The target is a bacterial cyclic nucleotide-binding domain-containing protein.

Target sequence: MAQVPPTRLDKPVALRASHLLRDFTDVGVKILAEIASQRSVGKGTYAFKAGEASSMLSFVAKGTLQLLPLDGGAALGEVLSGDTVGGMALLVDCEHVVSALAADDVELLELTRAAFDEMKRTHPRTALKLALALAQDLAERLREAKGPLREFLVWQISKRQV

Starting binder sequence: HDDRDERRRRRIRELKRIAIRALRRIMESENDKDPESAVDVVIEIIKALFEFLADDDDDDDAVVIVEILMLVIEALRGNGSDDDDD

Modelled complex:
């Protein structure tokens, strides 16, 4: 089935808009833009499902993802334009513990673990800054989360095979 | 002594010991300015925090995780460059 590409993003502009990269210089943003890939997720389809291996950091450049638990319970929260999901996958092996459903047409910019691992060698200062930004983002989410979103974040961090 | 408070203090000491061990490894390196090694320290600390939290799924442990992460971030940010030019 042929894909009709949506509006192509200006990757540096979209990345600069993200909260995660708020302290990055234009050089760092351009480095990330060179290795990020755009993916479109149509309204009503999943960007990823719970139980799948998590292997990339996803920036939501446009649209909204709704986070859903594995068991089909109430929505746990949303990921809006300018926010990210899956960032710990760049640093540690993990699985998606929730599904992400596109609430409208979504455009993602995705950075793979493999691309991050290469960036550690080729642009180590940028890689360090990204790793620290991801750790700070986790800390901020845990501190500010309330109700079902907090329960989801704690569960995602603590998930282990039984 | 409140047994609940003592149990929490012991767990916090264990997490701090793990974080200190990881940071000490990079500080015992002959070149602690190597950004790639600092990334590895961040990764090891996050893995240790995940393993600790997985053994105890109490929501109150999220506060401890936040405190440890912030200490590590400040320690590594102070040693690294404040730009992302490579």
């Amino acid at each position: 089935m042929a894909q009709v590409p949506p509006t192509r993003l200006d990757k540096p502009v979209a990345l600069r808009a993200s909260h995660l990269l708020r302290d990055f210089t234009d050089v760092g943003v351009k480095i990330l833009a060179e290795i990020a890939s755009q993916r479109s997720v149509g309204k009503g389809t999943y960007a990823f499902k719970a139980g799948e291996a998590s292997s990339m950091l996803s920036f939501v450049a446009k649209g909204t993802l709704q986070l859903l638990p594995l068991d089909g319970g109430a929505a746990l929260g949303e990921v809006l334009s300018g926010d990210t999901v899956g960032g710990m996958a760049l640093l540690v092996d993990c699985e998606h513990v929730v599904s992400a459903l596109a609430a409208d047409d979504v455009e993602l910019l995705e950075l793979t673990r493999a691309a991050f691992d290469e960036m550690k060698r080729t642009h180590p200062r940028t890689a360090l800054k990204l790793a620290l930004a991801l750790a700070q983002d986790l800390a901020e989410r845990l501190r500010e989360a309330k109700g079902p979103l907090r329960e989801f974040l704690v569960w995602q961090i603590s998930k282990r095979q039984v | 002594h409140d047994d609940r408070d003592e149990r929490r203090r012991r767990r916090i000491r264990e997490l701090k010991r793990i974080a200190i061990r990881a940071l000490r490894r990079i500080m015992e390196s002959e070149n602690d300015k190597d950004p790639e090694s600092a990334v590895d320290v961040v990764i090891e600390i996050i893995k240790a925090l995940f393993e600790f939290l997985a053994d105890d799924d109490d929501d109150d442990d999220a506060v401890v995780i936040v405190e440890i992460l912030m200490l590590v971030i400040e320690a590594l940010r102070g040693n690294g460059s404040d730009d992302d030019d490579d």

All structures and outcomes described here are model predictions, and none has been measured experimentally.

## Round 1

Ala54Ser/Leu69Val/Met70Leu alters the binder's second and third helices. Leu69 packs against target Leu138 and Ala139, while Ala54 and Met70 only graze target Ser158 and Ala139, respectively. Predicted affinity decreases, and the starting design remains the parent. No reliable pose emerges, so it is only a guess that valine is too short to replace Leu69.

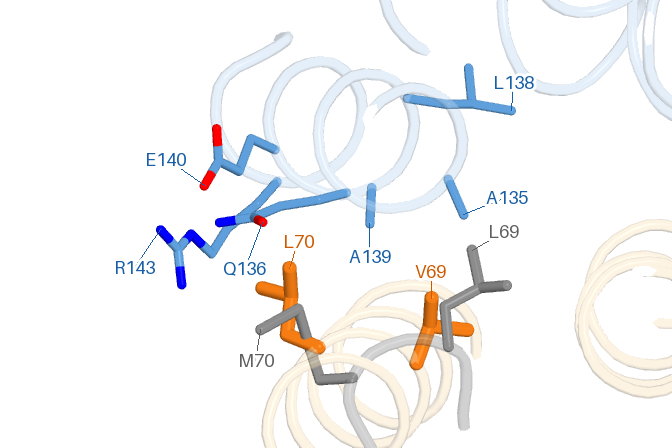
Leu69Val/Met70Leu near target Leu138 and Ala139, with old side chains gray, new ones orange and target residues blue. Here and below, any dashes link polar atoms that lie close in one sampled model; some don't hold up in repeat predictions, and the text doesn't count them.

## Round 2

Val63Asp/Asp86Leu changes a third-helix valine that skims target Arg150, and the terminal aspartate, which lies against target residues 123 to 125 and hydrogen-bonds to Arg125 and Thr126. Predicted affinity increases sharply, making this the new parent. Asp63 forms a salt bridge with Arg150. Leu86 packs against target Gly28, Arg125 and Thr126 and makes backbone hydrogen bonds with Thr25 and Gly28, while binder Asp85 replaces Asp84 as a partner of Thr25. The charge pair and the resettled tail may both contribute.

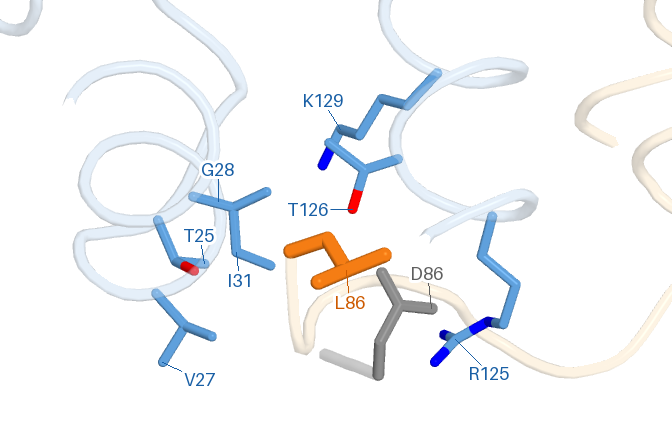
Asp86Leu near target Thr25, Gly28, Arg125 and Thr126, with the old binder superimposed on the new pose.

## Round 3

Val66Ile/Leu69Phe/Met70Gln enlarges two residues in the third helix and makes another polar. Val66 contacts target Ala139, Leu142 and Arg143, Leu69 contacts Leu138 and Ala139, and Met70 is peripheral. The result is a decrease in predicted affinity. Gln70 hydrogen-bonds to Arg143, but Ile66 loses Ala139, Phe69 trades Leu138 for Ala135, and the salt bridge from binder Asp40 to target Lys120 disappears. The added bulk may shift the binder.

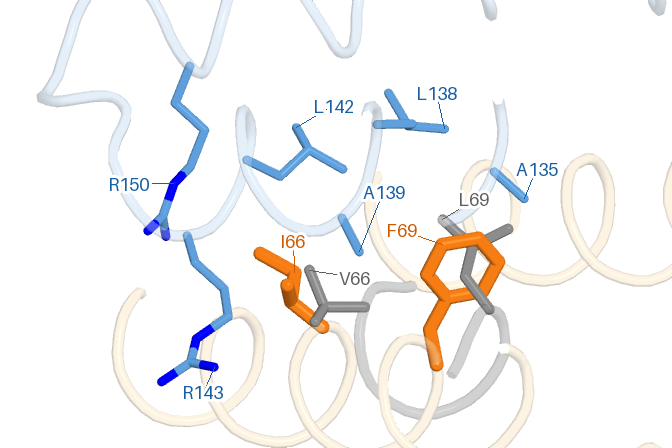
Val66Ile/Leu69Phe near target Ala135, Leu138, Ala139 and Leu142.

## Round 4

In Val66Ile/Arg77Leu/Asp82Glu, the binder's Val66 sits against target Ala139, Leu142 and Arg143, Arg77 hydrogen-bonds to Gln136, and Asp82 in the tail brushes Arg125. Predicted affinity decreases steeply. The model cannot place this binder with confidence, so contacts offer no explanation.

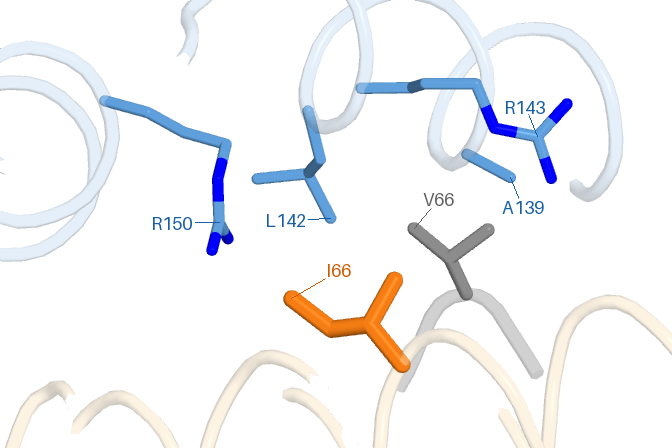
Val66Ile near target Ala139, Leu142 and Arg143.

## Round 5

Ile65Leu/Ile73Val/Arg77Leu runs along the third helix, where Ile65 touches target Leu142, Ile73 touches Ala135 and Gln136, and Arg77 bonds to Gln136. A large decrease in predicted affinity follows. Leu65 has no stable contact, Val73 keeps only Ala135, and Leu77 rests on target Leu132. Losing the contacts with Leu142 and Gln136 plausibly loosens the helix at two separate points.

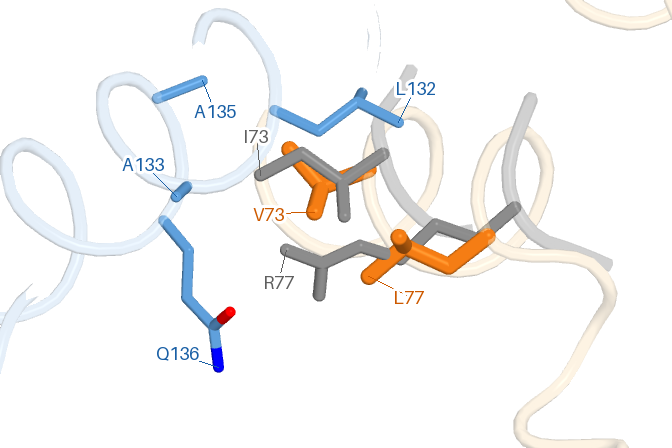
Ile73Val/Arg77Leu near target Leu132, Ala135 and Gln136.

## Round 6

Val39Ile/Phe50Ile/Asp83Ile replaces two second-helix residues and a tail aspartate near target Arg125 and Lys129. Val39 nestles among target Phe116, Lys120, Ala127 and Leu128, and Phe50 spans Met88, Val92, Ile157, Arg160 and Gln161. Predicted affinity decreases. Ile39 exchanges Phe116 for Ala131, Ile50 retains only Val92 and Ile157, and the Asp40 salt bridge is lost. These losses probably outweigh the new hold of Ile83 on Arg125 and Lys129.

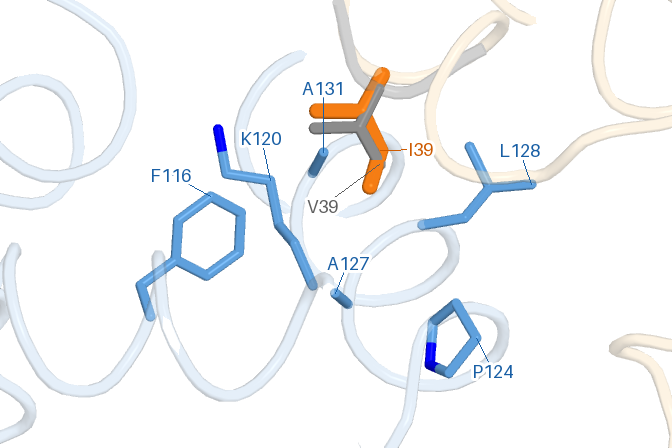
Val39Ile near target Phe116, Lys120, Ala127, Leu128 and Ala131.

## Round 7

Glu36Gln/Phe50Leu/Ala62Leu affects Glu36, which rests on target Lys120, the broadly engaged Phe50, and Ala62, at the fringe of target Leu142, Arg150 and Val154. Here predicted affinity decreases markedly. Gln36 hydrogen-bonds to the Lys120 backbone and Leu62 meets Arg150, but the Asp40 salt bridge and the binder's Ile65 contact with Leu142 vanish. Leu50 keeps just Val92 and Ile157, suggesting that it lacks the ring's reach.

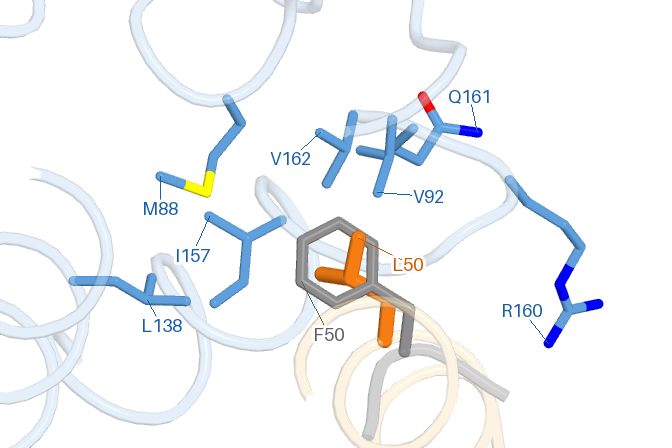
Phe50Leu near target Met88, Val92, Ile157 and Arg160.

## Round 8

Ala54Gln/Asp85Asn changes a second-helix alanine touching target Gln161 and a tail residue whose backbone bonds to target Thr25. Predicted affinity decreases substantially. Asn85 preserves that bond, Gln54 lies against target Ser158, and binder Ile46 leaves target Met88. Position 54 may have little spare room, although these modest changes do not account for so large an effect.

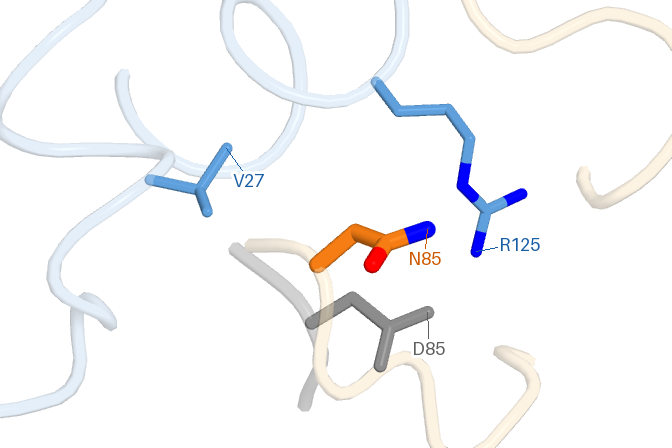
Asp85Asn near target Val27 and Arg125.

## Round 9

With Glu36Gln/Ala38Phe/Arg77Leu, the binder changes residues that contact target Lys120, Leu128 and Gln136, respectively. Predicted affinity shows a large decrease, and no dependable pose is found. A phenyl ring could crowd Leu128, but both other mutations have also appeared in steep declines, leaving the cause open.

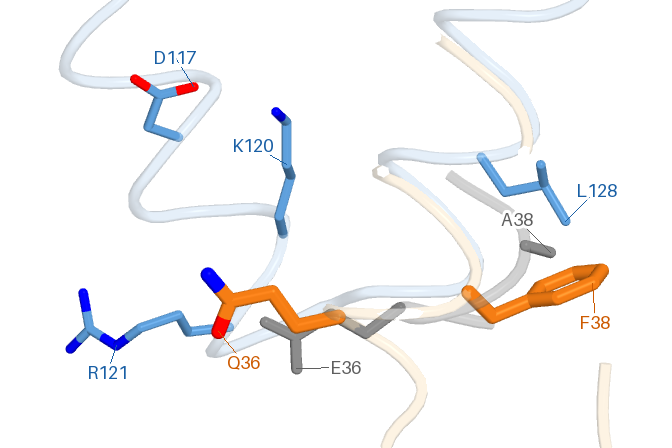
Glu36Gln/Ala38Phe near target Lys120 and Leu128.

## Round 10

Phe50Met/Leu53Tyr/Asp82Glu replaces the ring lying between target Met88 and Ile157, a leucine that also touches Ile157, and an aspartate marginal to Arg125. Predicted affinity decreases strongly. Met50 holds only Val92 and Ile157, Tyr53 merely skims target Ser158, and Glu82 has no lasting contact. Thinner coverage of this hydrophobic patch is the likely cost.

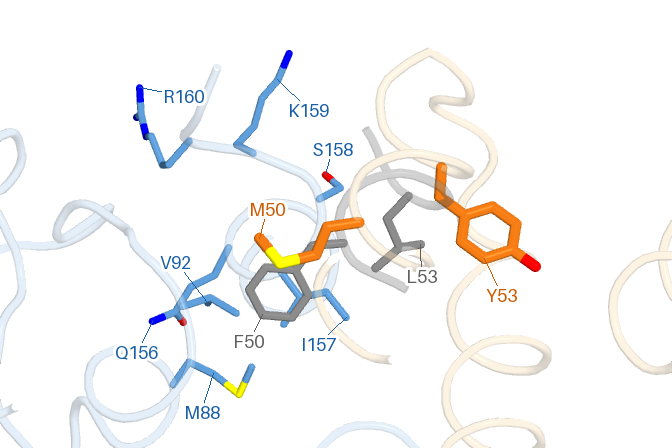
Phe50Met/Leu53Tyr near target Met88, Val92, Ile157 and Ser158.

## Round 11

Val39Leu/Glu51Leu alters the valine seated among target Phe116, Lys120, Ala127 and Leu128, and a glutamate that grazes target Gln161. The decrease in predicted affinity is large. Leu39 loses Phe116 and Ala127, Leu51 finds no steady partner, and binder Glu36 and Asp40 both release Lys120. As with isoleucine, an extra carbon at position 39 seems to spoil a close fit.

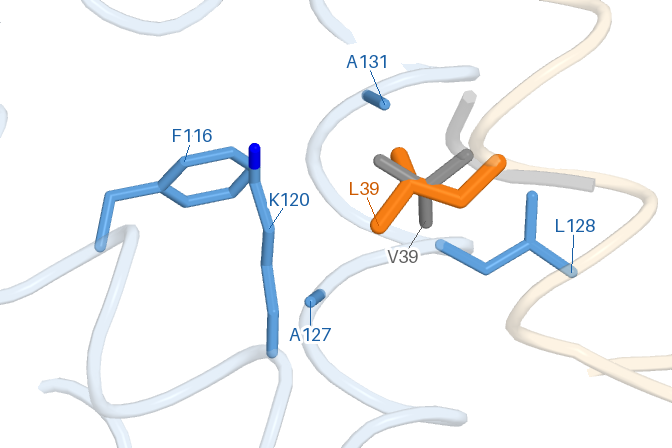
Val39Leu near target Phe116, Lys120, Ala127 and Leu128.

## Round 12

Glu36Asp/Ile65Leu makes conservative changes to the residues facing target Lys120 and Leu142. Predicted affinity decreases sharply. The shorter Asp36 hardly reaches Lys120, and Leu65 again misses Leu142. The Asp40 salt bridge also goes, along with binder contacts to target Phe116 and Leu138. Side-chain length and branching appear to matter even when charge and hydrophobicity are preserved.

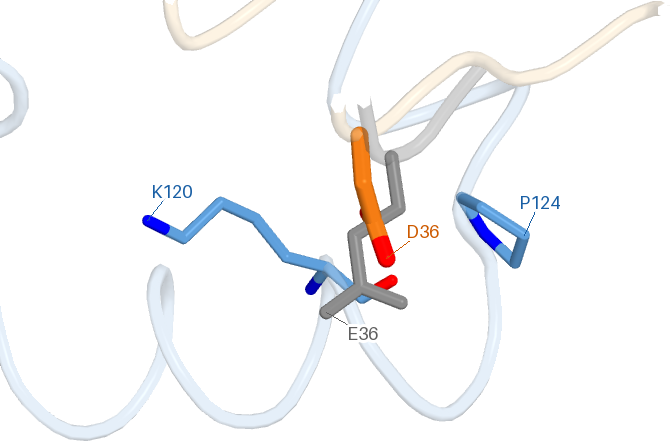
Glu36Asp near target Lys120 and Pro124.

## Round 13

Asp85Ile/Leu86Thr changes the tip of the tail, where both residues make backbone bonds to target Thr25 and Leu86 also contacts Gly28, Arg125 and Thr126. Predicted affinity is essentially unchanged, and the parent is retained. Ile85 settles on target Val27, Thr86 only brushes Arg125, and binder Arg77 loses its bond to Gln136. The tip seems to tolerate more than one arrangement, which indirectly points to Asp63 as an important part of the round 2 gain.

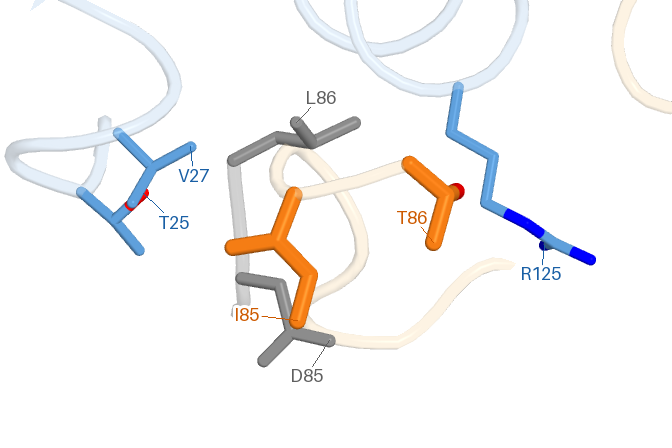
Asp85Ile/Leu86Thr near target Thr25, Val27 and Arg125, with the old binder superimposed on the new pose.

## Round 14

Ile43Met/Lys47Leu/Leu53Phe replaces second-helix residues that lie against target Leu91, Val92 and Ile157, respectively. Predicted affinity decreases greatly. With no trustworthy pose, the cause cannot be located, although an aromatic residue at position 53 also accompanied the decline in round 10.

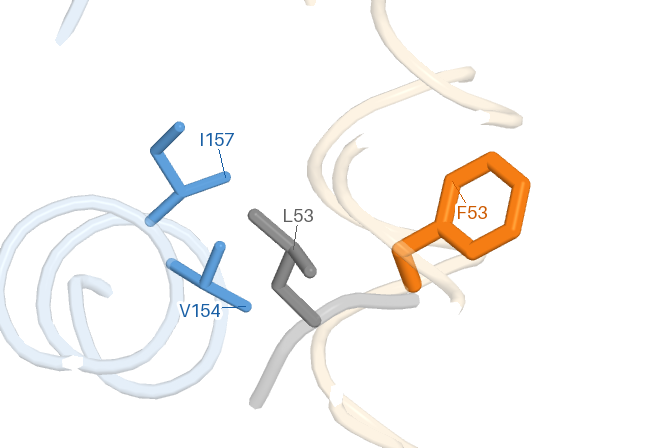
Leu53Phe near target Val154 and Ile157.

## Round 15

Ile65Met/Leu86Asn changes the binder's contact with target Leu142 and the terminal residue lying on target Gly28, Arg125 and Thr126. This pair decreases predicted affinity. Met65 keeps Leu142 and adds Ile157, but Asn86 moves to Val27, the tail's backbone bonds to Thr25 are lost, and second-helix contacts with Leu128 and Met88 lapse. Since round 13 tolerated a rearranged tail, a shift in helix packing may be responsible.

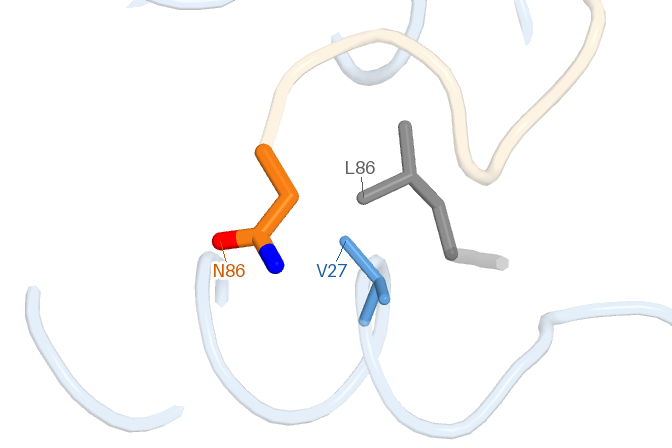
Leu86Asn near target Val27, with the old binder superimposed on the new pose.

## Round 16

Met70Tyr/Asp83Ile/Asp85Asn replaces a methionine that skims target Ala139 and Arg143, an aspartate loosely beside Arg125 and Lys129, and the aspartate whose backbone bonds to Thr25. Predicted affinity increases, and this design becomes the parent. Tyr70 packs on Ala139, and Ile83 lies against Arg125 and Lys129, bonding to the latter through its backbone. Asn85 keeps the Thr25 bond, and binder Asp82 gains a backbone bond to Arg125. Firmer packing at two marginal sites is a plausible reason, as the long side chains of arginine and lysine offer nonpolar surface. Both tail mutations appeared earlier in poorer designs, so their partners there may have driven those declines.

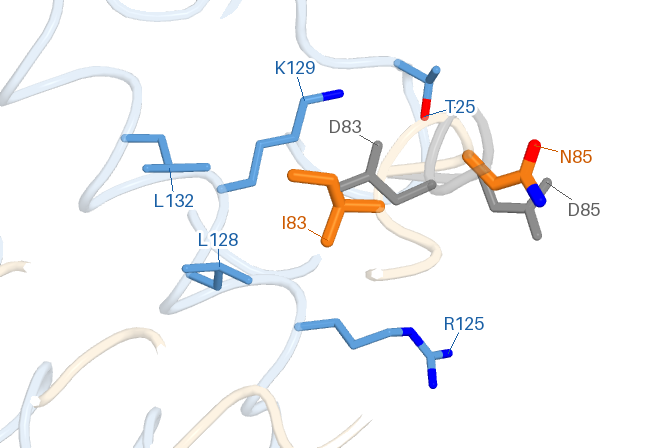
Asp83Ile/Asp85Asn near target Thr25, Arg125 and Lys129.

## Round 17

Ala54Met/Val66Ile enlarges an alanine that just reaches target Ser158 and a valine resting on target Ala139 and Leu142. Predicted affinity decreases considerably. Met54 presses against Ser158 and Ile66 adds Arg143, while binder Asp82 loses its bond to Arg125. The contacts explain little, but every substitution at either position has accompanied a decrease, consistent with limited space.

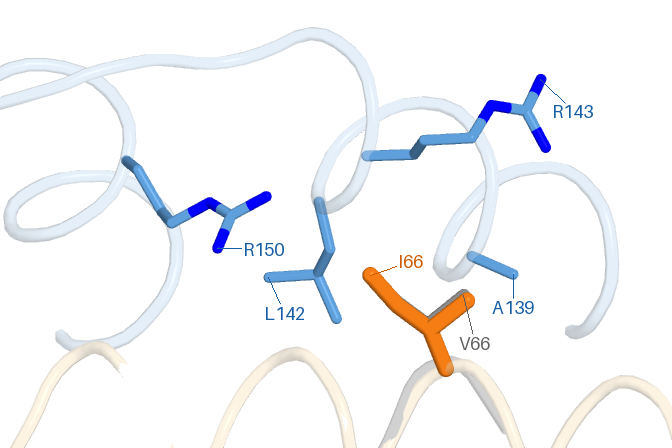
Val66Ile near target Ala139, Leu142 and Arg143.

## Round 18

Leu69Phe/Arg77His changes the leucine covering target Ala135, Leu138 and Ala139, and an arginine now only loosely near target Asp23, Leu132 and Gln136. A steep decrease in predicted affinity results. Phe69 keeps the same partners, His77 bonds to the Leu132 backbone, and binder Glu67 gains a salt bridge with Arg143. However, binder Val66 leaves Ala139 and Asp59 leaves Glu151. The ring may displace the third helix, though the contacts do not clearly explain the size of the loss.

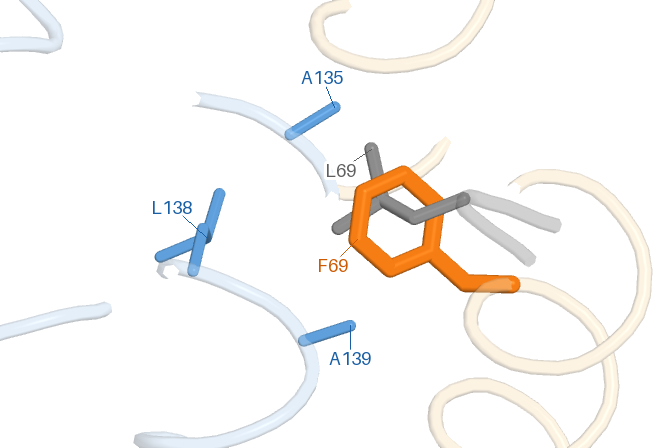
Leu69Phe near target Ala135, Leu138 and Ala139.

## Final design

The best design comes from round 16 and carries Val63Asp/Met70Tyr/Asp83Ile/Asp85Asn/Asp86Leu. Its predicted affinity is far higher than that of the starting design, and its interface is modelled with confidence.

Final binder sequence: HDDRDERRRRRIRELKRIAIRALRRIMESENDKDPESAVDVVIEIIKALFEFLADDDDDDDADVIVEILYLVIEALRGNGSDIDNL

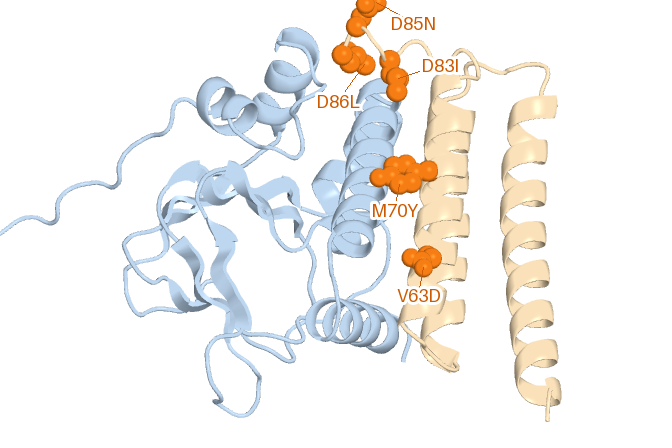
The final complex, with the target pale blue, the binder pale orange and side chains that differ from the start as orange spheres.

## What the target wants from a binder

The predictions favor two binder helices with closely fitted, mostly hydrophobic side chains, although no mutation was tested alone. On the second helix, they favor a compact Val39 by target Phe116 and Ala127, an aromatic Phe50 spanning Met88, Val92 and Ile157, an aliphatic Leu53 and a small Ala54. On the third, Ile65, Val66, Leu69 and Ile73 cover the target helix from Ala135 to Leu142, with room for Tyr70 at the edge.

Acidic residues suit the flanking positive charges, with binder Glu36 and Asp40 at target Lys120 and Asp63 at target Arg150. The tail is more forgiving. Its favored form has a hydrophobic residue at position 83 against target Arg125 and Lys129, and backbone hydrogen bonds to Thr25.

The predictions disfavor added bulk at binder positions 39, 54 and 66, rings at 53 and 69, and loss of the ring at 50. Replacing Ile65 or Arg77, or breaking the salt bridge with target Lys120, also consistently accompanies lower predicted affinity.